# Side-chain changes in a minibinder against a Bacteroidota monooxygenase-domain protein

A binder at this site had to cover a hydrophobic patch while accommodating the carboxylates and backbone polar groups around it. The target was a 2,6-dihydroxypyridine 3-monooxygenase substrate binding domain-containing protein from Bacteroidota, possibly represented by a single domain. All structures and outcomes were computed rather than measured, with each change judged by a model's assessment of the predicted interface.

Target sequence: MNYEFAYVSGTQNSYTFQTTKLVVYEIKFTHTPYLFGEDSLLAPYVYEFSIIVADNPTGLNPVFDERTSHTVAAIFTHFYEQSDELITIYICDSSDGRQLTRQRKFNYWFYYFVKDDFVKYDDIIRDADGEKYPVSLILKERNPYKSQIVSEFIAIISGYNSDK

Starting binder sequence: YEVDSAEGYPLYLRWNDEANAFFLNTDLAGMSRDEALAAGDALMDRLEAEAAGQKSEPVEKFKKSYRSHFKALLLFKLNSIEYFRNQ

This is the structural model for those sequences.
Amino acid sequence: MNYEFAYVSGTQNSYTFQTTKLVVYEIKFTHTPYLFGEDSLLAPYVYEFSIIVADNPTGLNPVFDERTSHTVAAIFTHFYEQSDELITIYICDSSDGRQLTRQRKFNYWFYYFVKDDFVKYDDIIRDADGEKYPVSLILKERNPYKSQIVSEFIAIISGYNSDK
Amino acid sequence: YEVDSAEGYPLYLRWNDEANAFFLNTDLAGMSRDEALAAGDALMDRLEAEAAGQKSEPVEKFKKSYRSHFKALLLFKLNSIEYFRNQ
């Protein structure tokens, strides 16, 4: 069972909902064609998926409970109703050193709440100082370009880490 | 997403009207990887300095999160540029 969510008019691909504790979430799919090269045939379909806590009156770190997890999964499914060719990139917040924990929580959410029609591939971008930036690729299993998308994602992330 | 509207400041590099979104800018084309990374750090330093000088509320967590996210996007884009250059 999920919260009711609203599609935010005029922004396209932005969604909001409010929890029973009055925490407001915004879920955005921001067009990011530059991540796969702007000349790539895949570029028009690439979006960044983000979860934003827009308001939190509790004064505490919000808990991503089961109802919130169902809501984000429903929003995710709604976004992909537009096309089987859509591609999403998710980047874990790494500012406090907890990005691997965030990656595990995101993986749990995907495995437990997202329908089997989707696939997820994970990798890590590393900078010259060894800082890790976990990245997830998500797309529909039946995406007609799935093999090409996955191959390019792996090559971009793993093949060109910055300490070469 | 906190990059787009947190604290009421649009912190994207460049707005793209056709896509209705902020793009990690193309002004970095023609830069070496080291030059692009240094330019990115300088941009973040300037934005953080401007926020500190006009603080209406303390948002140190936001500044760190935004900087970290920008770094990830910049690294992704730089890796993508290298990949497609070699195709």

The 87-residue binder lay across the patch mainly through helix 3, with a few contacts from helices 1 and 2. Every change was made in the binder, and each variant was built from and compared with the incumbent, the best design so far. The starting design was the first incumbent.

## Phe76→Trp

Phe76→Trp left predicted binding about the same and was not retained. From helix 3, the phenyl ring had packed into a pocket of target residues Leu35, Phe36, Ile89, Ile125, Val135, Phe153, Ile156 and Ile157. The indole kept most of this packing and hydrogen-bonded to the Leu35 backbone, but lost Ile156. Binder residues Phe23 and Phe84 also lost some packing, so gains and losses may have cancelled.

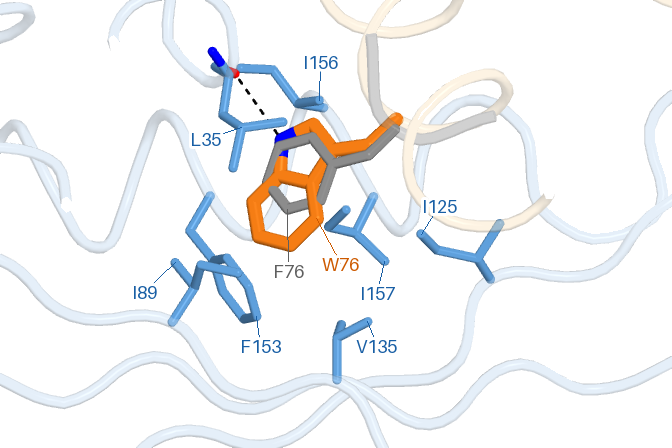
Phe76→Trp, with the old side chain in gray, the new one in orange and target residues including Leu35, Ile89 and Phe153 in blue. Dashes in these pictures mark polar contacts in a single prediction; a bond that most other predictions lack is treated as absent in the text.

## Lys71→Tyr, Leu73→Ser and Asn86→Val

This helix 3 variant was predicted to bind far more weakly and was discarded. Lys71 had formed a salt bridge with target Asp127 and packed against Tyr133, Leu73 had covered target Leu35 and Ile91, and Asn86 had hydrogen-bonded to target Tyr160. The replacements removed a charge, a hydrophobic side chain and an amide at once. No reliable pose emerged, and their effects could not be separated.

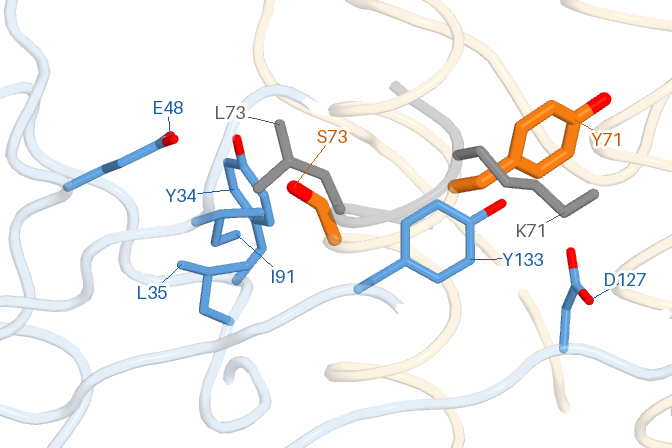
Leu73→Ser and Lys71→Tyr near target Leu35, Ile91, Asp127 and Tyr133.

## Lys61→Ser, His69→Tyr and Asn79→Tyr

Together, these helix 3 changes were computed to be strongly unfavorable, leaving the binder's placement uncertain. Lys61 had made no steady contact, whereas His69 had hydrogen-bonded to target Glu48 and packed against Ile91. Asn79 had hydrogen-bonded to the backbone of target Ile156 and touched Tyr160. Either bulky tyrosine might have disrupted a close polar fit.

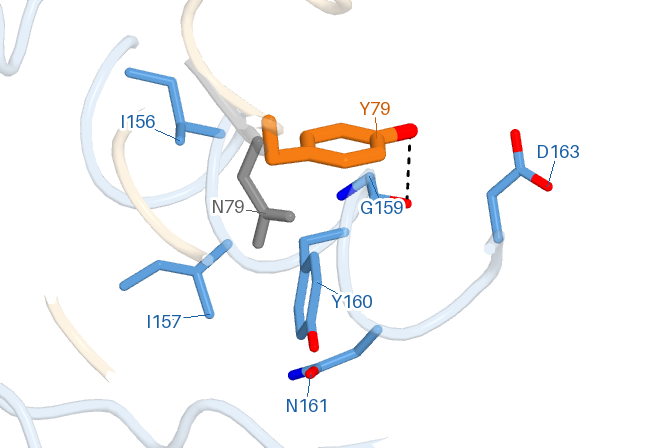
Asn79→Tyr beside target Ile156, Ile157 and Tyr160.

## Ser68→Gln, Leu73→His and Leu75→Ser

Much weaker binding was predicted for this combination, which yielded no dependable complex. Ser68 had hydrogen-bonded to target Ser94, while Leu75 had packed against target Ile125, Asp127 and Tyr133. Making both leucines polar plausibly stripped helix 3 of hydrophobic cover, although the longer glutamine could also have contributed.

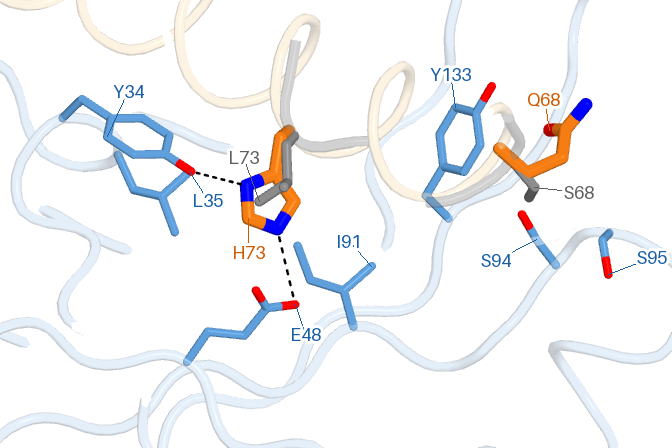
Leu73→His and Ser68→Gln near target Leu35, Ile91, Ser94 and Ser95.

## Ser65→Arg, Ser68→Lys and Asn79→Leu

These changes were computed to be highly unfavorable as a set, and no pose could be trusted. The helix 3 serines had hydrogen-bonded to target Asp93 and Ser94, respectively, and long cationic side chains may not have fitted there despite the nearby acid. Leucine also lacked the amide of binder Asn79.

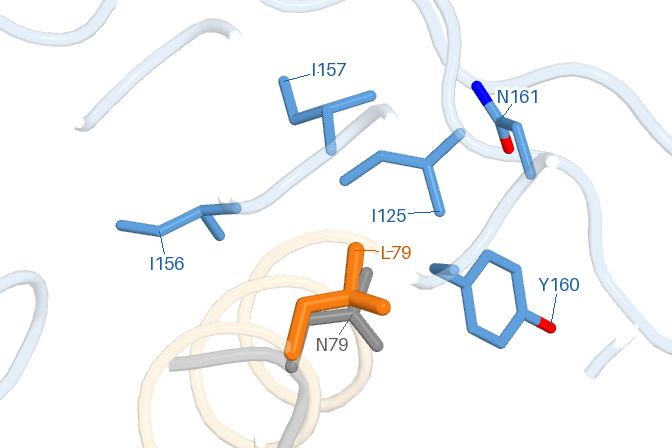
Asn79→Leu near target Ile125, Ile156 and Tyr160.

## Ser65→Lys, Ser68→Asn and Ser80→Met

Enlarging these serines gave a variant predicted to bind far more weakly, with no well-defined placement. Ser80, further along helix 3 than the others, had hydrogen-bonded to the backbone of target Leu35 and Gly37. Small hydroxyl groups probably suited such close approaches, but no individual change could be blamed.

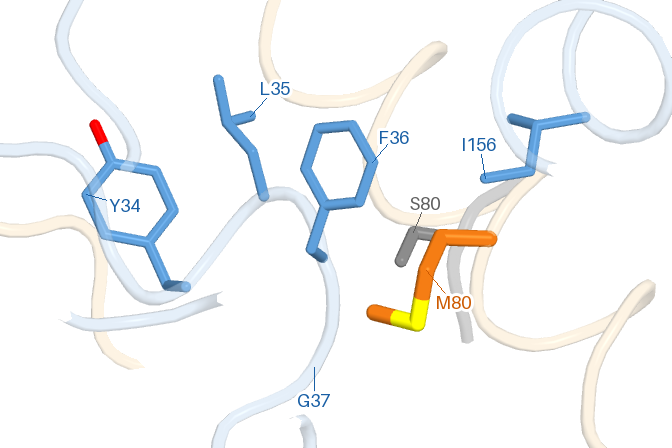
Ser80→Met beside target Leu35, Phe36, Gly37 and Ile156.

## Phe84→Arg

Phe84→Arg was computed to be roughly neutral, and the starting design remained the incumbent. Near the end of helix 3, phenylalanine had packed against target Phe36, Gly37, Ser40 and Glu152. Arginine instead hydrogen-bonded to Ser40 and the Phe36 backbone and formed a salt bridge with Glu152. Binder Lys77 also paired with target Glu38. This polar edge apparently accepted either kind of interaction.

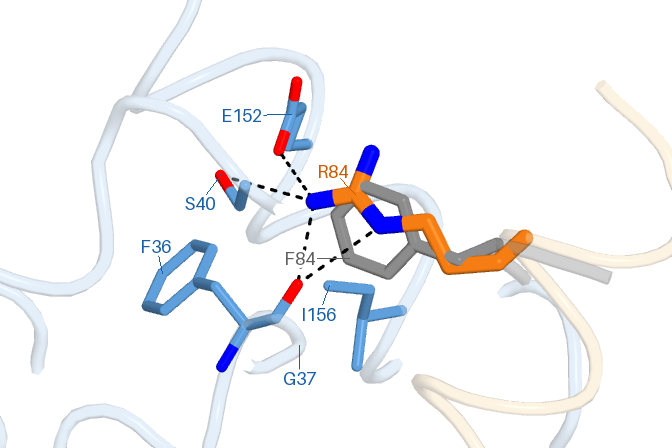
Phe84→Arg with target Phe36, Gly37, Ser40 and Glu152.

## Ala72→Glu

On its own, Ala72→Glu was computed to be strongly unfavorable. The alanine methyl on helix 3 had nestled against target Ile91 and Tyr133. Glutamate gave no reliable pose, probably because it forced both bulk and an unpaired charge into a tight, largely nonpolar space.

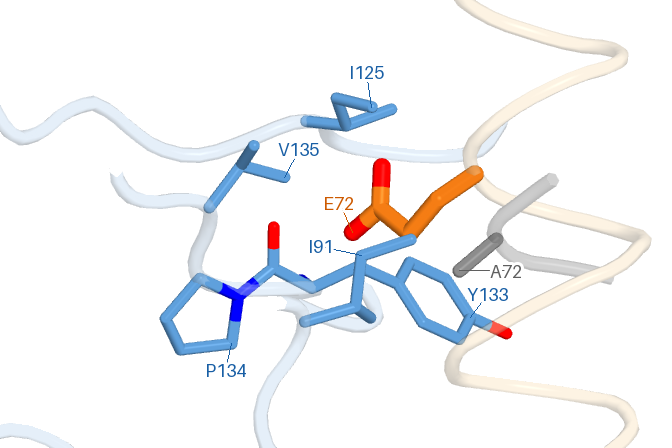
Ala72→Glu, laid onto the earlier design's pose, near target Ile91, Tyr133 and Val135.

## Arg33→Glu

The Arg33→Glu variant was predicted to bind much more weakly and could not be placed with confidence. From helix 2, arginine had merely packed against target Ser162, which hardly explained so large an effect. The charge reversal may have repelled nearby target Asp127 or unsettled the binder's own fold.

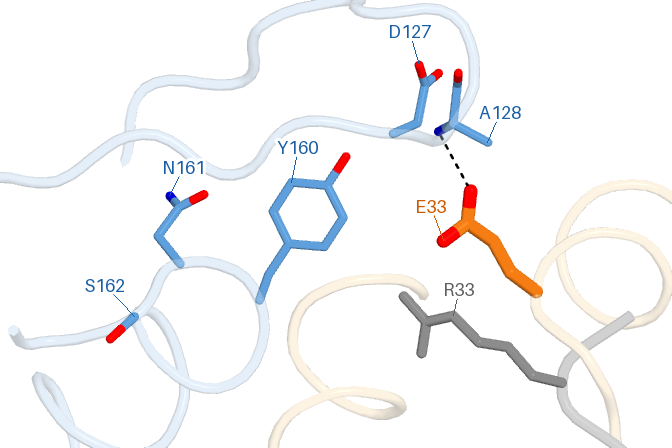
Arg33→Glu near target Asp127, Tyr160 and Ser162.

## Phe23→Val, Leu24→Trp and Leu73→Arg

Predicted binding was essentially unchanged, and this variant was not adopted. In helix 1, Val23 only grazed target Tyr34, where phenylalanine had packed against both Pro33 and Tyr34. Trp24 preserved the leucine's contact with Tyr34.

Arg73 gave up target Leu35 and Ile91 for packing against Tyr34 and a salt bridge with Glu48, which lost its hydrogen bond to binder His69. Helix 1 picked up other contacts as the end of helix 3 shed some. Position 73 thus tolerated a charge in this setting, perhaps because arginine could reach an acid.

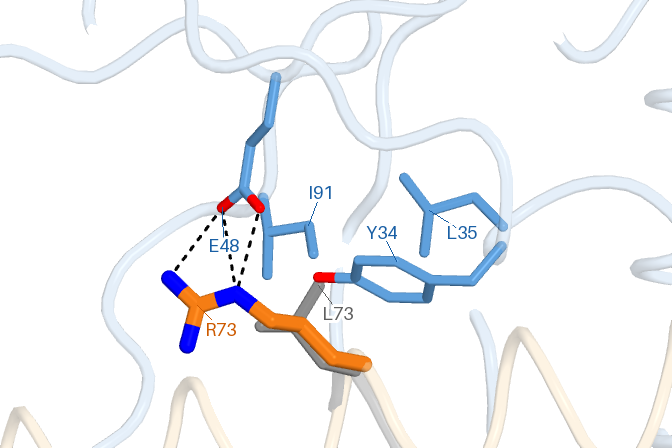
Leu73→Arg with target Tyr34, Leu35, Glu48 and Ile91.

## Asn79→Met

Far weaker binding was predicted for Asn79→Met, with no credible pose. Methionine could not reproduce the amide's hydrogen bond to the backbone of target Ile156. This single change suggested that the bond, or the compact shape of asparagine, mattered more than added hydrophobicity. The earlier variants containing tyrosine or leucine here were consistent with that reading.

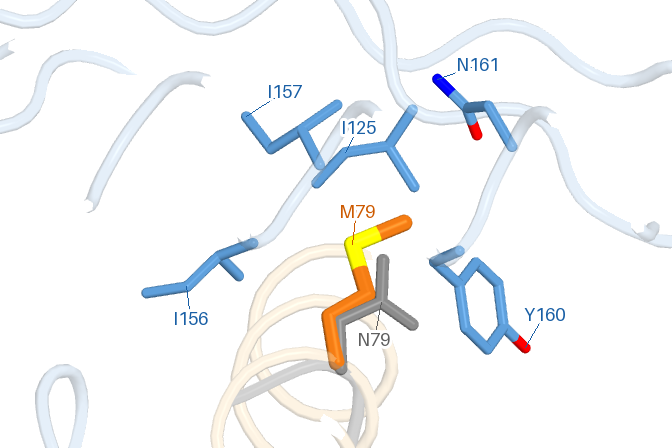
Asn79→Met beside target Ile156, Ile157 and Tyr160.

## Leu24→Ile

Leu24→Ile made little computed difference and was set aside. Leucine had packed against target Tyr34, whereas isoleucine held no steady contact. This helix 1 interaction therefore appeared dispensable.

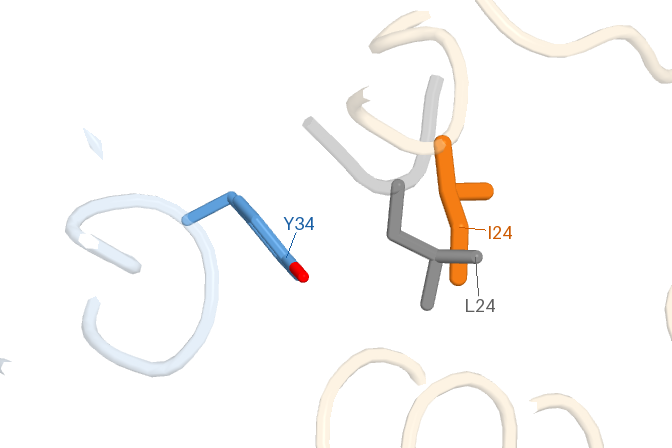
Leu24→Ile near target Tyr34.

## Leu73→Ile

The Leu73→Ile variant was predicted to bind about as tightly as the incumbent, which it did not replace. Both isomers packed against target Leu35 and Ile91, suggesting that this patch was insensitive to where the side chain branched.

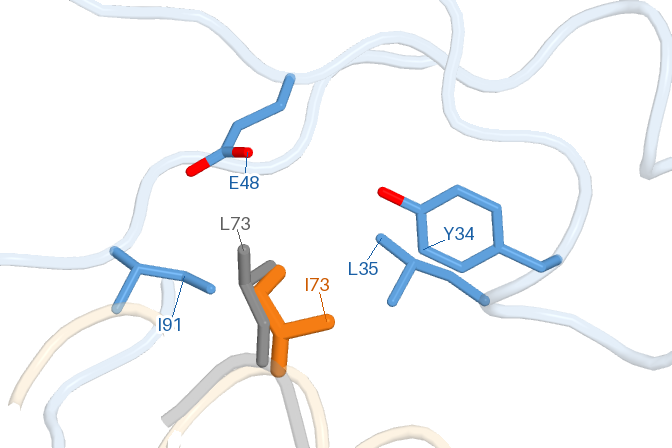
Leu73→Ile with target Leu35 and Ile91.

## Tyr1→Met, Lys71→Arg and Ser80→Asp

This combination was computed to be unfavorable and was dropped. Position 1, in strand 1, made no steady contact before or after, and Arg71 kept the lysine's interactions with target Asp127 and Tyr133. Asp80 retained the hydrogen bond to target Gly37 but lost the one to Leu35, and it brought a negative charge close to Glu152. Binder Tyr83, Phe84 and Asn86 lost contacts too. Repulsion at position 80 was the likeliest cause, though it was not tested alone.

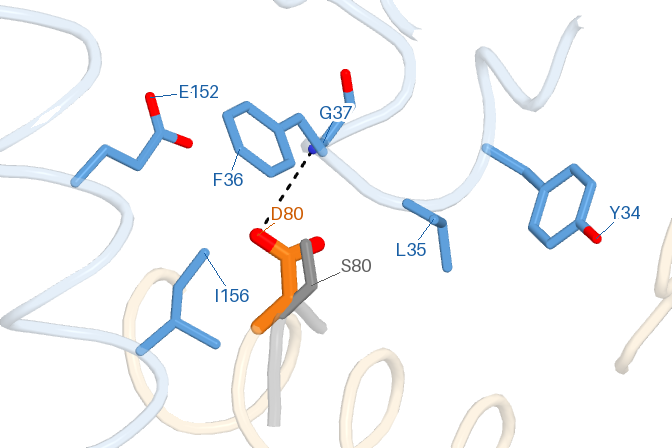
Ser80→Asp near target Leu35, Phe36, Gly37 and Glu152.

## Tyr1→Phe, Glu2→Ile and Phe84→Arg

This variant was predicted to bind more tightly and became the incumbent, carrying all three changes forward. Arg84 again replaced aromatic packing with bonds to target Phe36, Ser40 and Glu152. Binder Lys77 paired with target Glu38 and binder Ser80 gained packing against target Phe36, while binder Phe23 left target Pro33 and Tyr34.

Because Phe84→Arg alone had been neutral, the gain seemed to require one or both strand 1 changes. Neither position touched the target steadily before or after, so the contacts left the improvement unexplained.

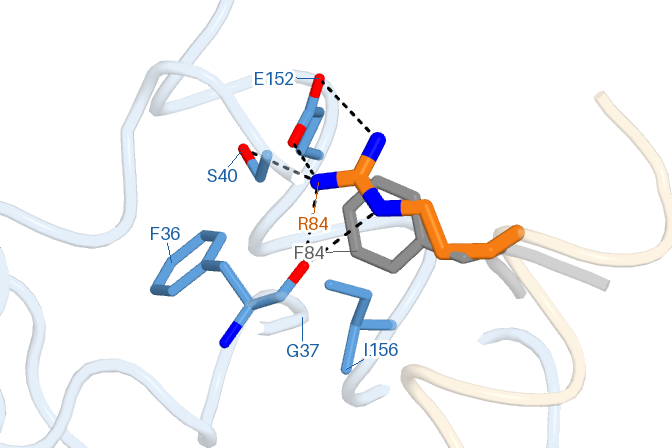
Phe84→Arg in this variant, with target Phe36, Ser40 and Glu152.

## Asn20→Gln, Phe23→Leu and Asp34→Glu

These conservative changes were computed to have little net effect and were not kept. In helix 1, Asn20 had made a hydrogen bond involving backbone with target Lys28, whereas Gln20 packed against target Thr11. Position 23 traded a glancing contact with target His31 for one with Tyr34. Binder position 34, in helix 2, had no steady contact with either acidic side chain.

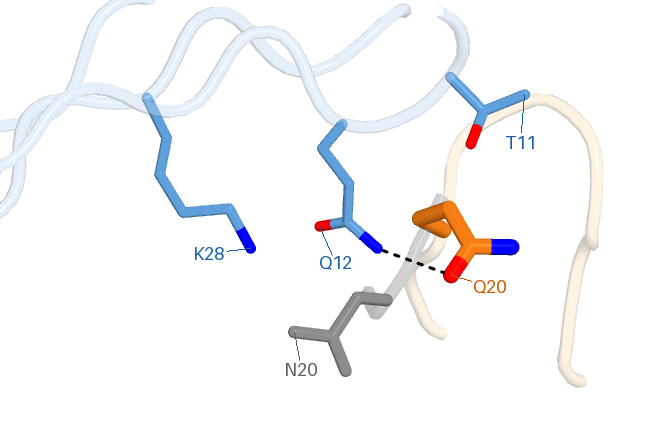
Asn20→Gln near target Thr11, Gln12 and Lys28.

## Gly8→Ala

With Gly8→Ala, the binder was predicted to bind far more tightly, and the change was kept. Neither residue at this helix 1 position made steady contact with the target, but the pose shifted. Binder Phe1 now formed backbone-to-backbone hydrogen bonds with target Phe49 and Ile51, and binder Ile2 packed against Ile51. Alanine favors helices more than glycine does, so it may have steadied helix 1 and positioned strand 1 to pair with the target's strand.

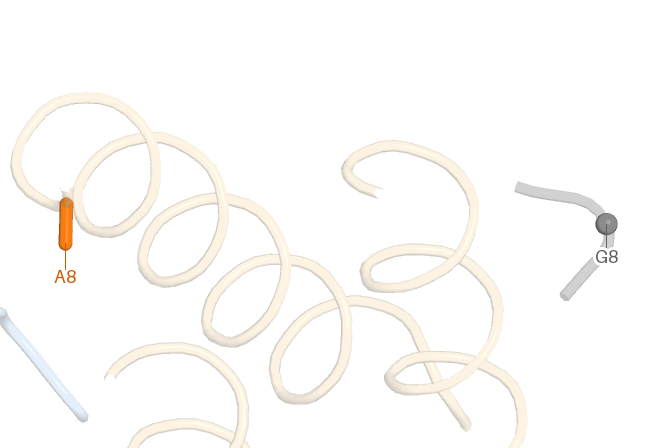
Gly8→Ala, with the old binder laid onto the new pose and no target residue close enough to be drawn.

## The final design

The best design overall carried Tyr1→Phe, Glu2→Ile, Gly8→Ala and Phe84→Arg. Its interface was modelled with confidence, and it was predicted to bind far more tightly than the starting design.

Final binder sequence: FIVDSAEAYPLYLRWNDEANAFFLNTDLAGMSRDEALAAGDALMDRLEAEAAGQKSEPVEKFKKSYRSHFKALLLFKLNSIEYRRNQ

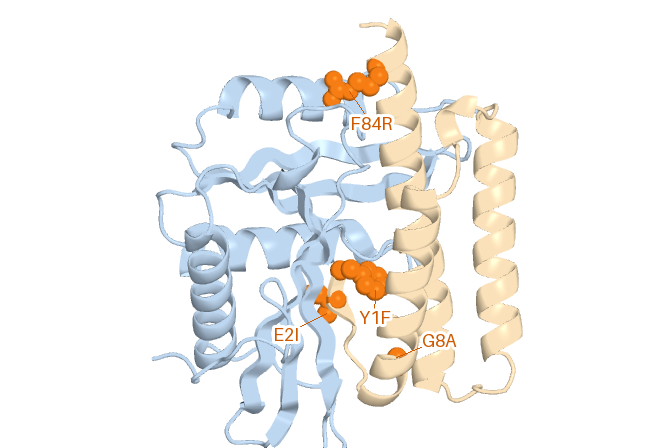
The final complex, with the target in pale blue, the binder in pale orange and side chains that differ from the start as orange spheres.

## What the predictions favored

The predictions favored a hydrophobic helix 3 core, with an aromatic binder residue 76 in the target pocket around Phe36 and Phe153, flanked by Leu75 and a small nonpolar residue 72. Around this core, they favored asparagine at binder position 79 for the backbone of target Ile156, and arginine over glutamate at binder position 33. The serines at 65, 68 and 80, His69 and a cation at 71 also appeared worth keeping, although they were changed only in combinations. Binder positions 24, 73 and 84 allowed more variety.

The largest predicted gain came with a second binding surface. The backbone of binder Phe1 and Val3 paired with target Phe49, Ile51 and Val53, supported by nonpolar Ile2 and, apparently, helix-favoring Ala8. Alongside, binder Tyr9, Tyr12 and Asn16 hydrogen-bonded to target Glu26, Ser50 and Thr30, respectively.

The predictions argued against glycine at binder position 8, glutamate at 33 or 72, and hydrophobic replacements for Asn79. More tentatively, they disfavored enlarging the interface serines or placing an acid beside target Glu152.